An antibody Fv against UPF0235 protein ENW02_01450

Let us begin with the surface the antibody covers: one side of a helix, the strand beside it, and the loops adjoining them. It is a mixed patch, with hydrophobic side chains set among polar and charged ones, and it belongs to UPF0235 protein ENW02_01450 from a Candidatus Woesearchaeota archaeon.

Here is the target: MKIVTVKIKPNASETKILSQNENKLEVAVAAPPEQNKANIELLKFLTKHFKSKVKIIRGLHSREKIIKID

And here is the starting Fv: VH: QVQLQQSGTELKKPGASVKISCKATGYTVTKHDMEWIKQRPGHGLEWIGEIHLLFDYINYNENFKGKATFTANTSSNTVYMQLSSLTSEDSAVYYCARFSNDSVFDYWGQGTLVTVSA VL: DIVMTQSQKFMSTSVGDRVSVTCKASQNIGNNLAWYQEKPGQSPKTLIYSASKRFSGVPDRFTGSASGTDFTLTITNVQSEDLAEYFCQQSDETPFTFGGGTKLEIK

Co-folded model of the target and the binder:
Amino acid sequence: MKIVTVKIKPNASETKILSQNENKLEVAVAAPPEQNKANIELLKFLTKHFKSKVKIIRGLHSREKIIKID
Amino acid sequence: QVQLQQSGTELKKPGASVKISCKATGYTVTKHDMEWIKQRPGHGLEWIGEIHLLFDYINYNENFKGKATFTANTSSNTVYMQLSSLTSEDSAVYYCARFSNDSVFDYWGQGTLVTVSA
Amino acid sequence: DIVMTQSQKFMSTSVGDRVSVTCKASQNIGNNLAWYQEKPGQSPKTLIYSASKRFSGVPDRFTGSASGTDFTLTITNVQSEDLAEYFCQQSDETPFTFGGGTKLEIK
């Protein structure tokens, strides 16, 4: 449905949106980058934020990710 | 002790398909990407793509889209790569490898030789 | 795609010597560089990650270094078991790409 670019800042004290425009988000993530933890927290947060299924489609190991929102 | 055990040598005719298995022991395949690499003499190593099961994530090298397909059986801790519409250009050794949290291929399978000949 | 160039395809040395295997990236990749060793009849093994960090169990005679886009694997006190092909690989962006390899022979 919708494609957004998400830049993450892991190891934050809380998970929140730092900035947003039409196709780009910057998100603080309250989890370390290791062992899938930041990705799990990000997807959990974005699912709640958009009230929709979200999926990482590119940049799984990158701080800049391409995410599909249904 | 992490190990990746691949299926054995394949001899195929042009136009056939082949499915290579990569069974992991010492860790759960859902926790790391599995990488696939092609090695031909004179052509070096070529990254085919990766799969991460926890995130339902697959990223194919553009050169292998339509050629390679990744699947898995998590109950057997095994990842598969199928190569379709085989040609002589597909004759190679194929490796699976685990992508570590340190962004390196830390464990490699033993390789699977695929030979495509008429 | 990022091109990784190993300009020396073949090198010959003797036990106890020092050799350097070089690798150049076509763009800045930071420290996202690994070195692998492939011995005859064996699959690749990890030597170096993050450009300069030794993987577990790798002898300290193997060291990695970087200057800009130029990366070097240095082997001191070369041993007979170091007979292998050495590959660099970048992990900065997909598709991940490898150098063409450098075959090291030991006299």

Every structure and binding outcome here is a prediction, with no measurement behind it. Numbering runs sequentially along each chain, without an antibody scheme.

At the outset, heavy CDR-H2 lies across the helix and strand, where heavy Asp56 forms a salt bridge with target Lys55. Heavy CDR-H1 and CDR-H3 meet at target His61. Each round makes a few swaps in the best design so far, which we call the reference.

In round one, for heavy p.Lys31Gln, p.Phe55Leu and p.Asn59Trp, the model expects binding to fall. In the reference, heavy Phe55 nestles among target Asn36, Asn39, Ile40, Leu43 and Leu60. Leucine may fill that space less well, but the variant cannot be placed reliably, and either companion swap could contribute. We keep the starting design.

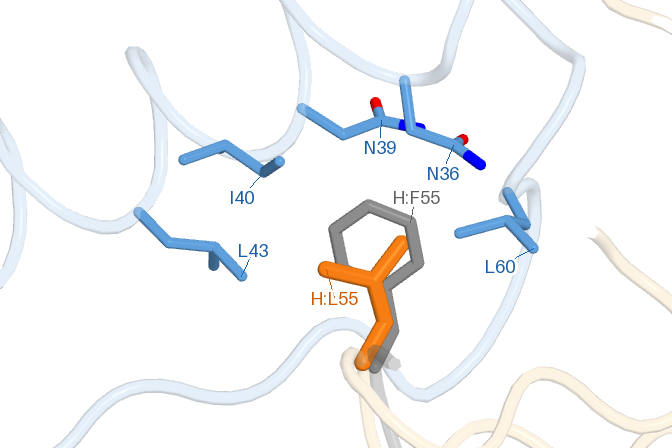
Heavy p.Phe55Leu, old side chain gray and new orange, with target Asn36, Asn39, Ile40, Leu43 and Leu60 in blue. The close-ups each come from a single predicted structure, whose polar contacts are dashed; the text counts only contacts that most of the models share.

Round two brings heavy p.Lys31His and p.Phe99Tyr; the antibody is now predicted to bind more readily. Heavy residue 31 still hydrogen-bonds to target Asn36 through its backbone, and the ring at heavy 99 still rests against target His61, so these contacts do not explain the gain. Both swaps enter the reference.

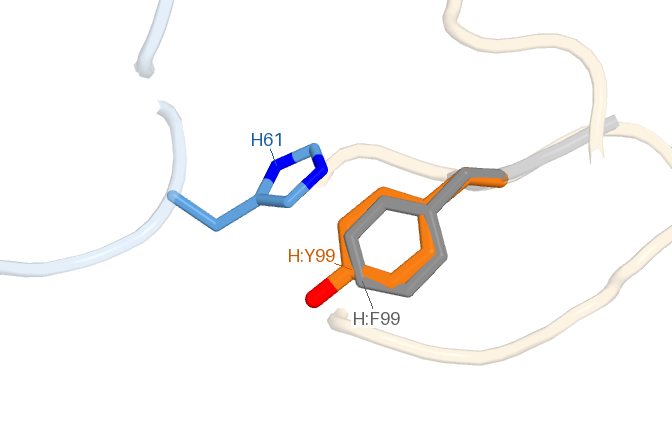
Heavy p.Phe99Tyr beside target His61.

On the prediction for round three, heavy p.Tyr57His and p.Asn59Asp with light p.Phe96Tyr would make binding much weaker. Heavy Tyr57 normally lies along target Ile56, Ile57, Arg58 and Leu60 and hydrogen-bonds to the backbone of target Gly59, while heavy Asn59 bonds to target Arg58. No dependable complex emerges for the variant. Perhaps the shorter histidine cannot span that stretch, though we cannot separate the swaps. The reference stands.

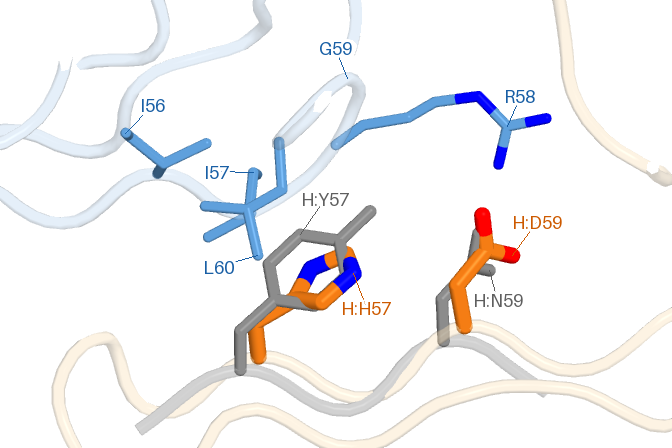
Heavy p.Tyr57His and p.Asn59Asp with target Ile56 through Leu60.

In round four, the heavy p.Glu35Ile and p.Tyr99Ala variant's modelled grip is about as tight as before. Heavy residue 35 has no lasting contact in either form. Alanine gives up the ring's contact with target His61, and heavy Asn59 stops leaning on target Arg58. Apparently a ring at heavy 99 is dispensable here, but neither swap is kept.

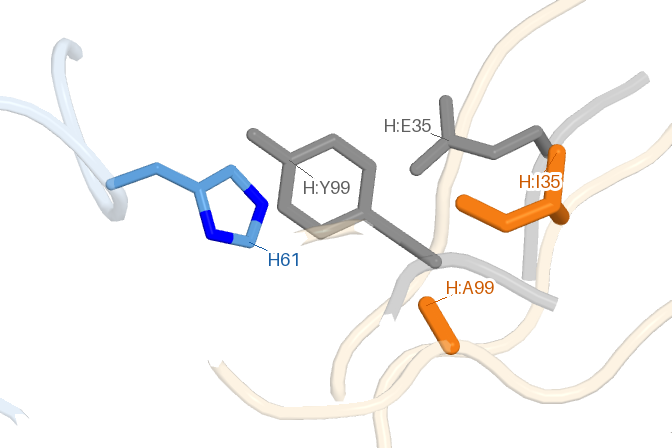
Heavy p.Tyr99Ala and p.Glu35Ile with target His61.

For predicted binding, round five's heavy p.Asp33Ser, p.Tyr99Phe and p.Asn101Gln are highly beneficial. Heavy Ser33 keeps the hydrogen bond to target His61 without pressing against it as aspartate does. The restored heavy Phe99 still meets that histidine, and heavy Gln101 just reaches target Glu34. A neutral hydroxyl may cost less to bury than a carboxylate, although no swap is tested alone. All three go forward.

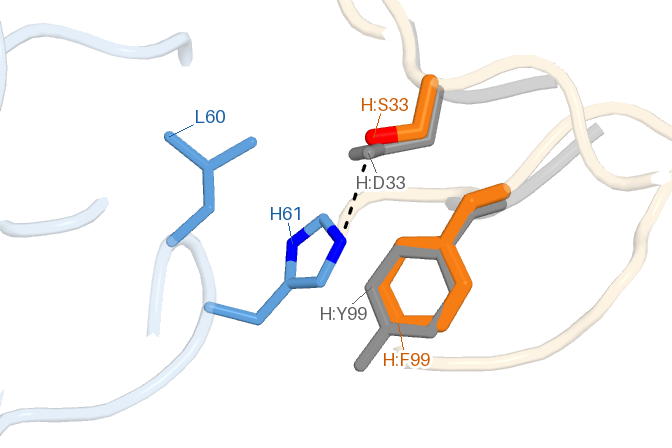
Heavy p.Asp33Ser and p.Tyr99Phe with target Leu60 and His61.

In round six, for heavy p.Asp102Arg and p.Ser103Tyr with light p.Phe96Tyr, the model expects binding to hold. Heavy Tyr103 gains a contact with target His61, heavy residue 102 stays unengaged despite its reversed charge, and light residue 96 only grazes that histidine either way. An added contact need not be an improvement. The reference is unchanged.

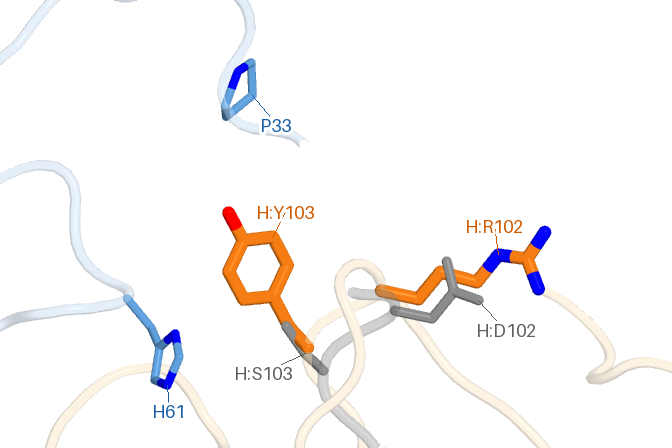
Heavy p.Ser103Tyr and p.Asp102Arg with target Pro33 and His61.

Round seven brings heavy p.Phe55Gly and p.Phe99Leu; the antibody is now predicted to bind far less readily. Glycine removes the whole side chain lying between the target's helix and its Leu60, and the model finds no convincing arrangement. Since heavy 99 tolerates alanine in round four, the loss of heavy Phe55 is the likelier cause. We drop both.

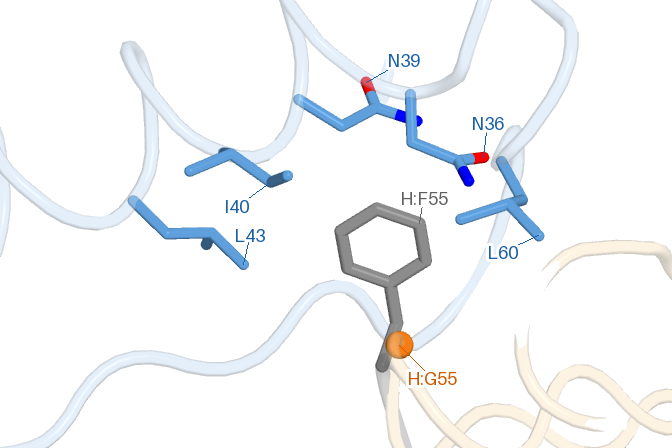
Heavy p.Phe55Gly, overlaid on the reference pose, with target Asn36, Asn39, Ile40, Leu43 and Leu60.

On the prediction for round eight, heavy p.Ser100Asn and p.Ser103Tyr would leave binding much the same. Heavy residue 100 has no stable partner before or after. Heavy Tyr103, unlike serine, lies against target His61 and hydrogen-bonds to its backbone, yet once again the extra contact brings no evident reward. Neither swap is carried on.

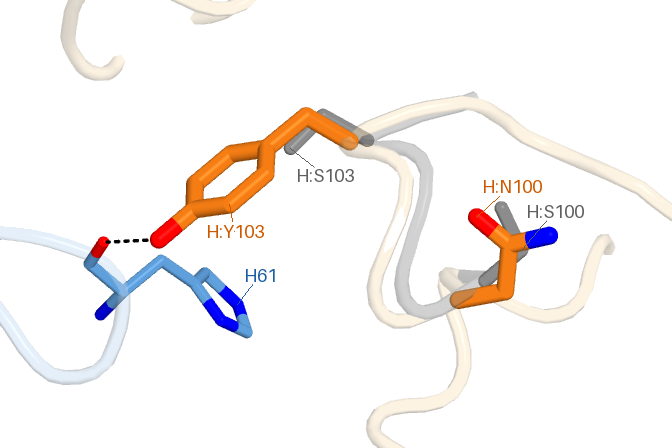
Heavy p.Ser103Tyr and p.Ser100Asn with target His61.

In round nine, with heavy p.Glu50Ser and p.Phe55His and light p.Phe96Tyr, the computed grip is far looser. Heavy His55 hydrogen-bonds to target Asn36 and still meets target Asn39 and Leu60, but lets go of target Ile40 and Leu43. A polar ring seems a poor match for those greasy side chains. The bonds from heavy Glu50 to target His61 and from the heavy Ile58 backbone to target Arg58 also vanish, so the blame may be shared. The reference stays.

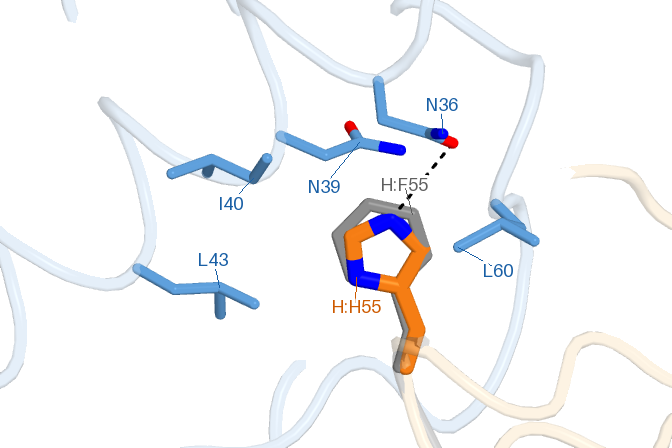
Heavy p.Phe55His with target Asn36, Asn39, Ile40, Leu43 and Leu60.

For predicted binding, round ten's heavy p.Ser33Thr and p.Glu50Ser are detrimental. Threonine keeps the hydrogen bond to target His61 and adds some packing, whereas heavy Ser50 falls short of that histidine. Backbone hydrogen bonds are also lost between heavy Tyr57 and target Leu60, and between heavy Ile58 and target Arg58, suggesting that CDR-H2 sits less snugly. We set the pair aside.

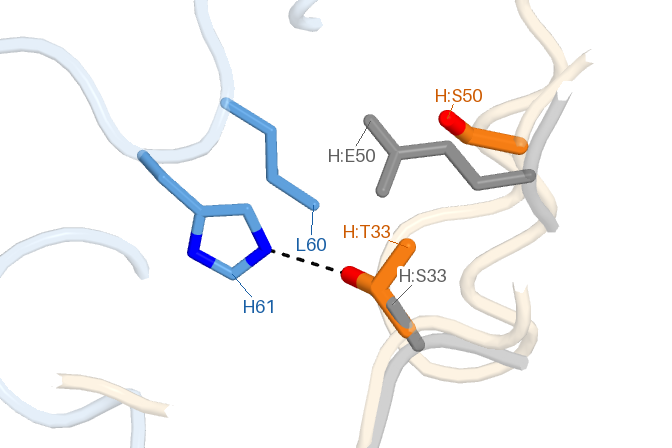
Heavy p.Ser33Thr and p.Glu50Ser with target Leu60 and His61.

In round eleven, for heavy p.Ser33Gly, p.Tyr57Met and p.Asn59Asp, the model expects binding to fall sharply. Glycine loses target His61. Methionine touches only target Leu60, giving up tyrosine's strand contacts and its bonds to the backbone of target Gly59 and Leu60. You might expect heavy Asp59 to pair with target Arg58, but it merely brushes it, and heavy Ile58 loses its bond there too. Nothing is kept.

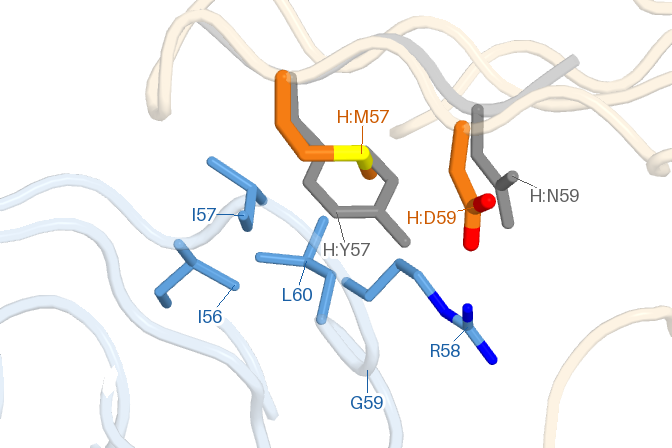
Heavy p.Tyr57Met and p.Asn59Asp with target Ile56 through Leu60.

Round twelve brings heavy p.Tyr57Ala, p.Ile58Phe and p.Phe99Glu; the antibody is now expected to bind far less readily. The old residues engage the target from Ile56 to His61, while the new contacts are too uncertain to read. Alanine plausibly leaves the strand uncovered, with the other swaps perhaps adding to the cost. The reference remains.

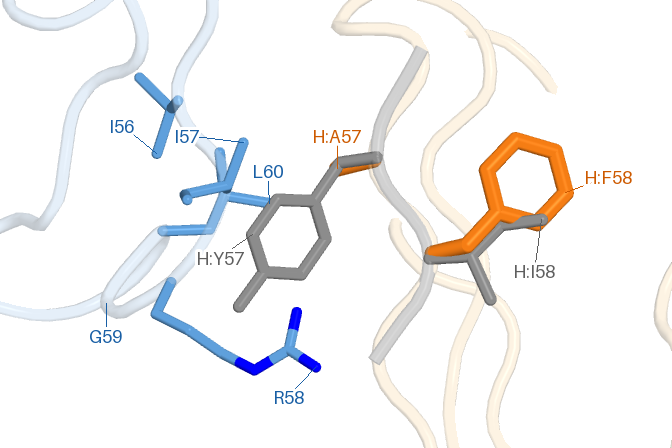
Heavy p.Tyr57Ala and p.Ile58Phe, overlaid on the reference pose, with target Ile56 through Leu60.

On the prediction for round thirteen, heavy p.Ser33Met, p.Phe55Gly and p.Gln101Leu would make binding much weaker. We have no trustworthy structure, so we reason from what is removed: the hydroxyl beside target His61, the ring against the helix, and a faint touch on target Glu34. The result echoes round seven, which also lacks that ring. We discard these swaps.

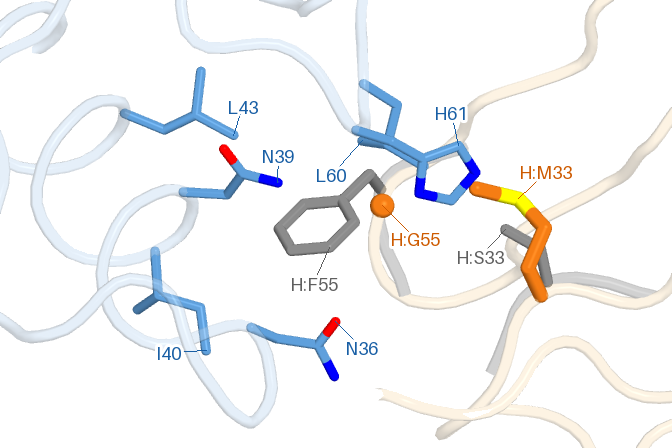
Heavy p.Phe55Gly and p.Ser33Met, overlaid on the reference pose, with target Asn36, Asn39, Ile40, Leu43, Leu60 and His61.

In round fourteen, the heavy p.Ser33Asn, p.Tyr57Arg and p.Phe99Met variant's modelled grip is far looser than before. Both heavy Ser33 and heavy Phe99 normally meet target His61, and heavy Tyr57 covers the strand. Arginine would trade that aromatic face for a positive charge near target Arg58, a plausible mismatch, although the variant's placement is unresolved. The reference holds.

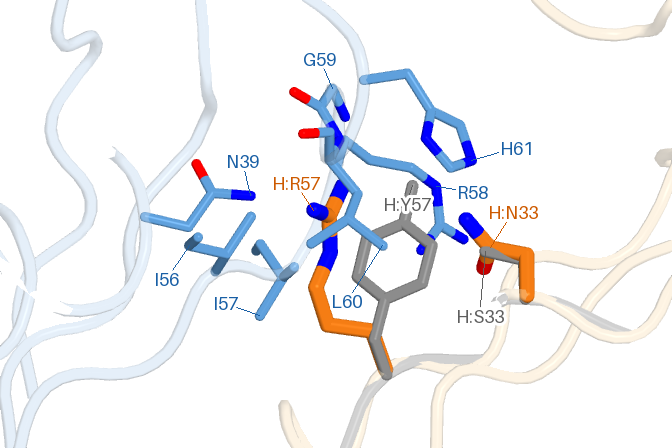
Heavy p.Tyr57Arg and p.Ser33Asn, overlaid on the reference pose, with target Asn39 and Ile56 through His61.

For predicted binding, round fifteen's heavy p.Ser33Thr and p.Asp102Arg with light p.Phe96Tyr are beneficial. Heavy Thr33 preserves the hydrogen bond to target His61, light Tyr96 still only skims it, and heavy Arg102 finds no steady partner. Heavy Glu50 even loses its bond to that histidine, so that loss alone is unlikely to account for round ten. The contacts leave this gain unexplained. All three swaps join the reference.

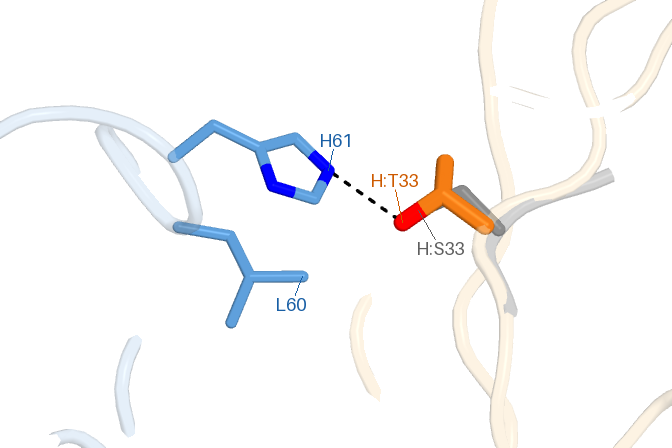
Heavy p.Ser33Thr with target Leu60 and His61.

In round sixteen, for heavy p.Phe55Leu, p.Tyr57Leu and p.Phe99Tyr, the model expects binding to fall steeply. The rings covering the target's helix and strand both become leucine, and no reliable complex results. Tyrosine at heavy 99 is accepted in round two, so suspicion falls on the leucines: hydrophobicity alone seems insufficient. We keep the reference.

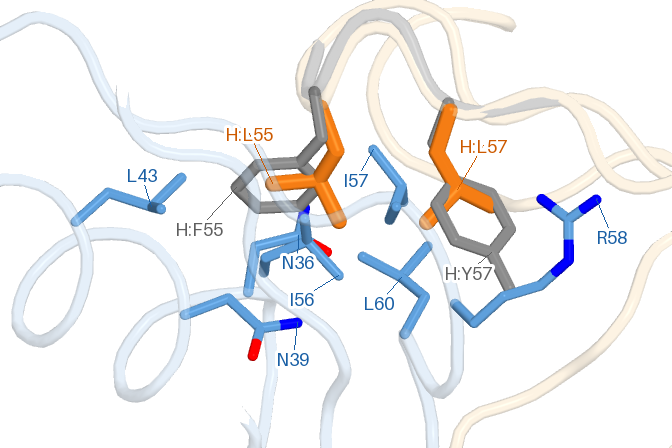
Heavy p.Phe55Leu and p.Tyr57Leu, overlaid on the reference pose, with target Asn36, Asn39, Leu43, Ile56 through Arg58, and Leu60.

Round seventeen brings heavy p.Leu54Val and p.Tyr57Phe; the antibody is now predicted to bind far less readily. The shorter valine loses leucine's contacts with target Asn36 and Ile40. Phenylalanine covers the same residues as tyrosine but, lacking the hydroxyl, makes no bonds to the backbone of target Gly59 and Leu60. Either loss, or both, could explain why such conservative swaps cost so much. Neither is kept.

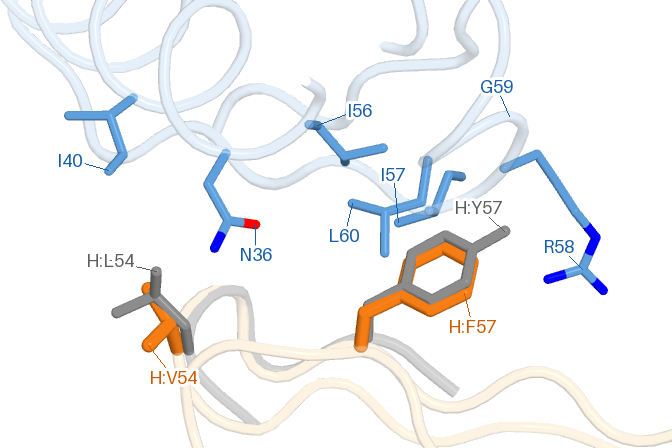
Heavy p.Tyr57Phe and p.Leu54Val with target Asn36, Ile40 and Ile56 through Leu60.

The best design is therefore the one from round fifteen, predicted to bind far better than the start, with a confidently modelled interface. Relative to the start, it carries heavy p.Lys31His, p.Asp33Thr, p.Asn101Gln and p.Asp102Arg, and light p.Phe96Tyr.

Here is its sequence: VH: QVQLQQSGTELKKPGASVKISCKATGYTVTHHTMEWIKQRPGHGLEWIGEIHLLFDYINYNENFKGKATFTANTSSNTVYMQLSSLTSEDSAVYYCARFSQRSVFDYWGQGTLVTVSA VL: DIVMTQSQKFMSTSVGDRVSVTCKASQNIGNNLAWYQEKPGQSPKTLIYSASKRFSGVPDRFTGSASGTDFTLTITNVQSEDLAEYFCQQSDETPYTFGGGTKLEIK

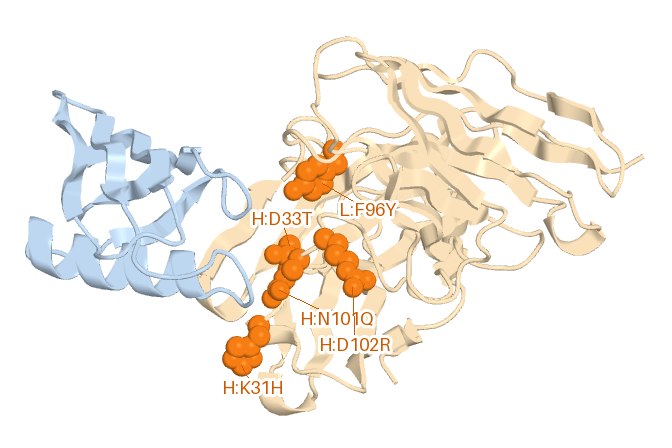
The whole final complex, target pale blue and binder pale orange, with side chains that differ from the start as orange spheres.

So what does this target want? The predictions favor an interface carried by heavy CDR-H2. Heavy 55 takes phenylalanine against target Ile40, Leu43 and Leu60, with heavy Leu54 alongside. Heavy 57 takes tyrosine, its ring on the strand and its hydroxyl available to the following loop's backbone. Around them, heavy Asp56 pairs with target Lys55, heavy His31 and His52 bond to target Asn36, and heavy Ile58 and Asn59 hold target Arg58.

Beside target His61, the predictions favor a small, neutral hydrogen-bonding residue at heavy 33, serine or threonine, with heavy Glu50 left in place. Heavy Gln101 ends up against target Glu34 and bonded to the backbone of target Gln35, though its own contribution is untested. CDR-H3 is otherwise fairly forgiving, and adding a ring at heavy 103 brings no clear benefit. What to avoid is shrinking or replacing the rings at heavy 55 and 57: those swaps always come with others, but every variant containing one is predicted to bind less well.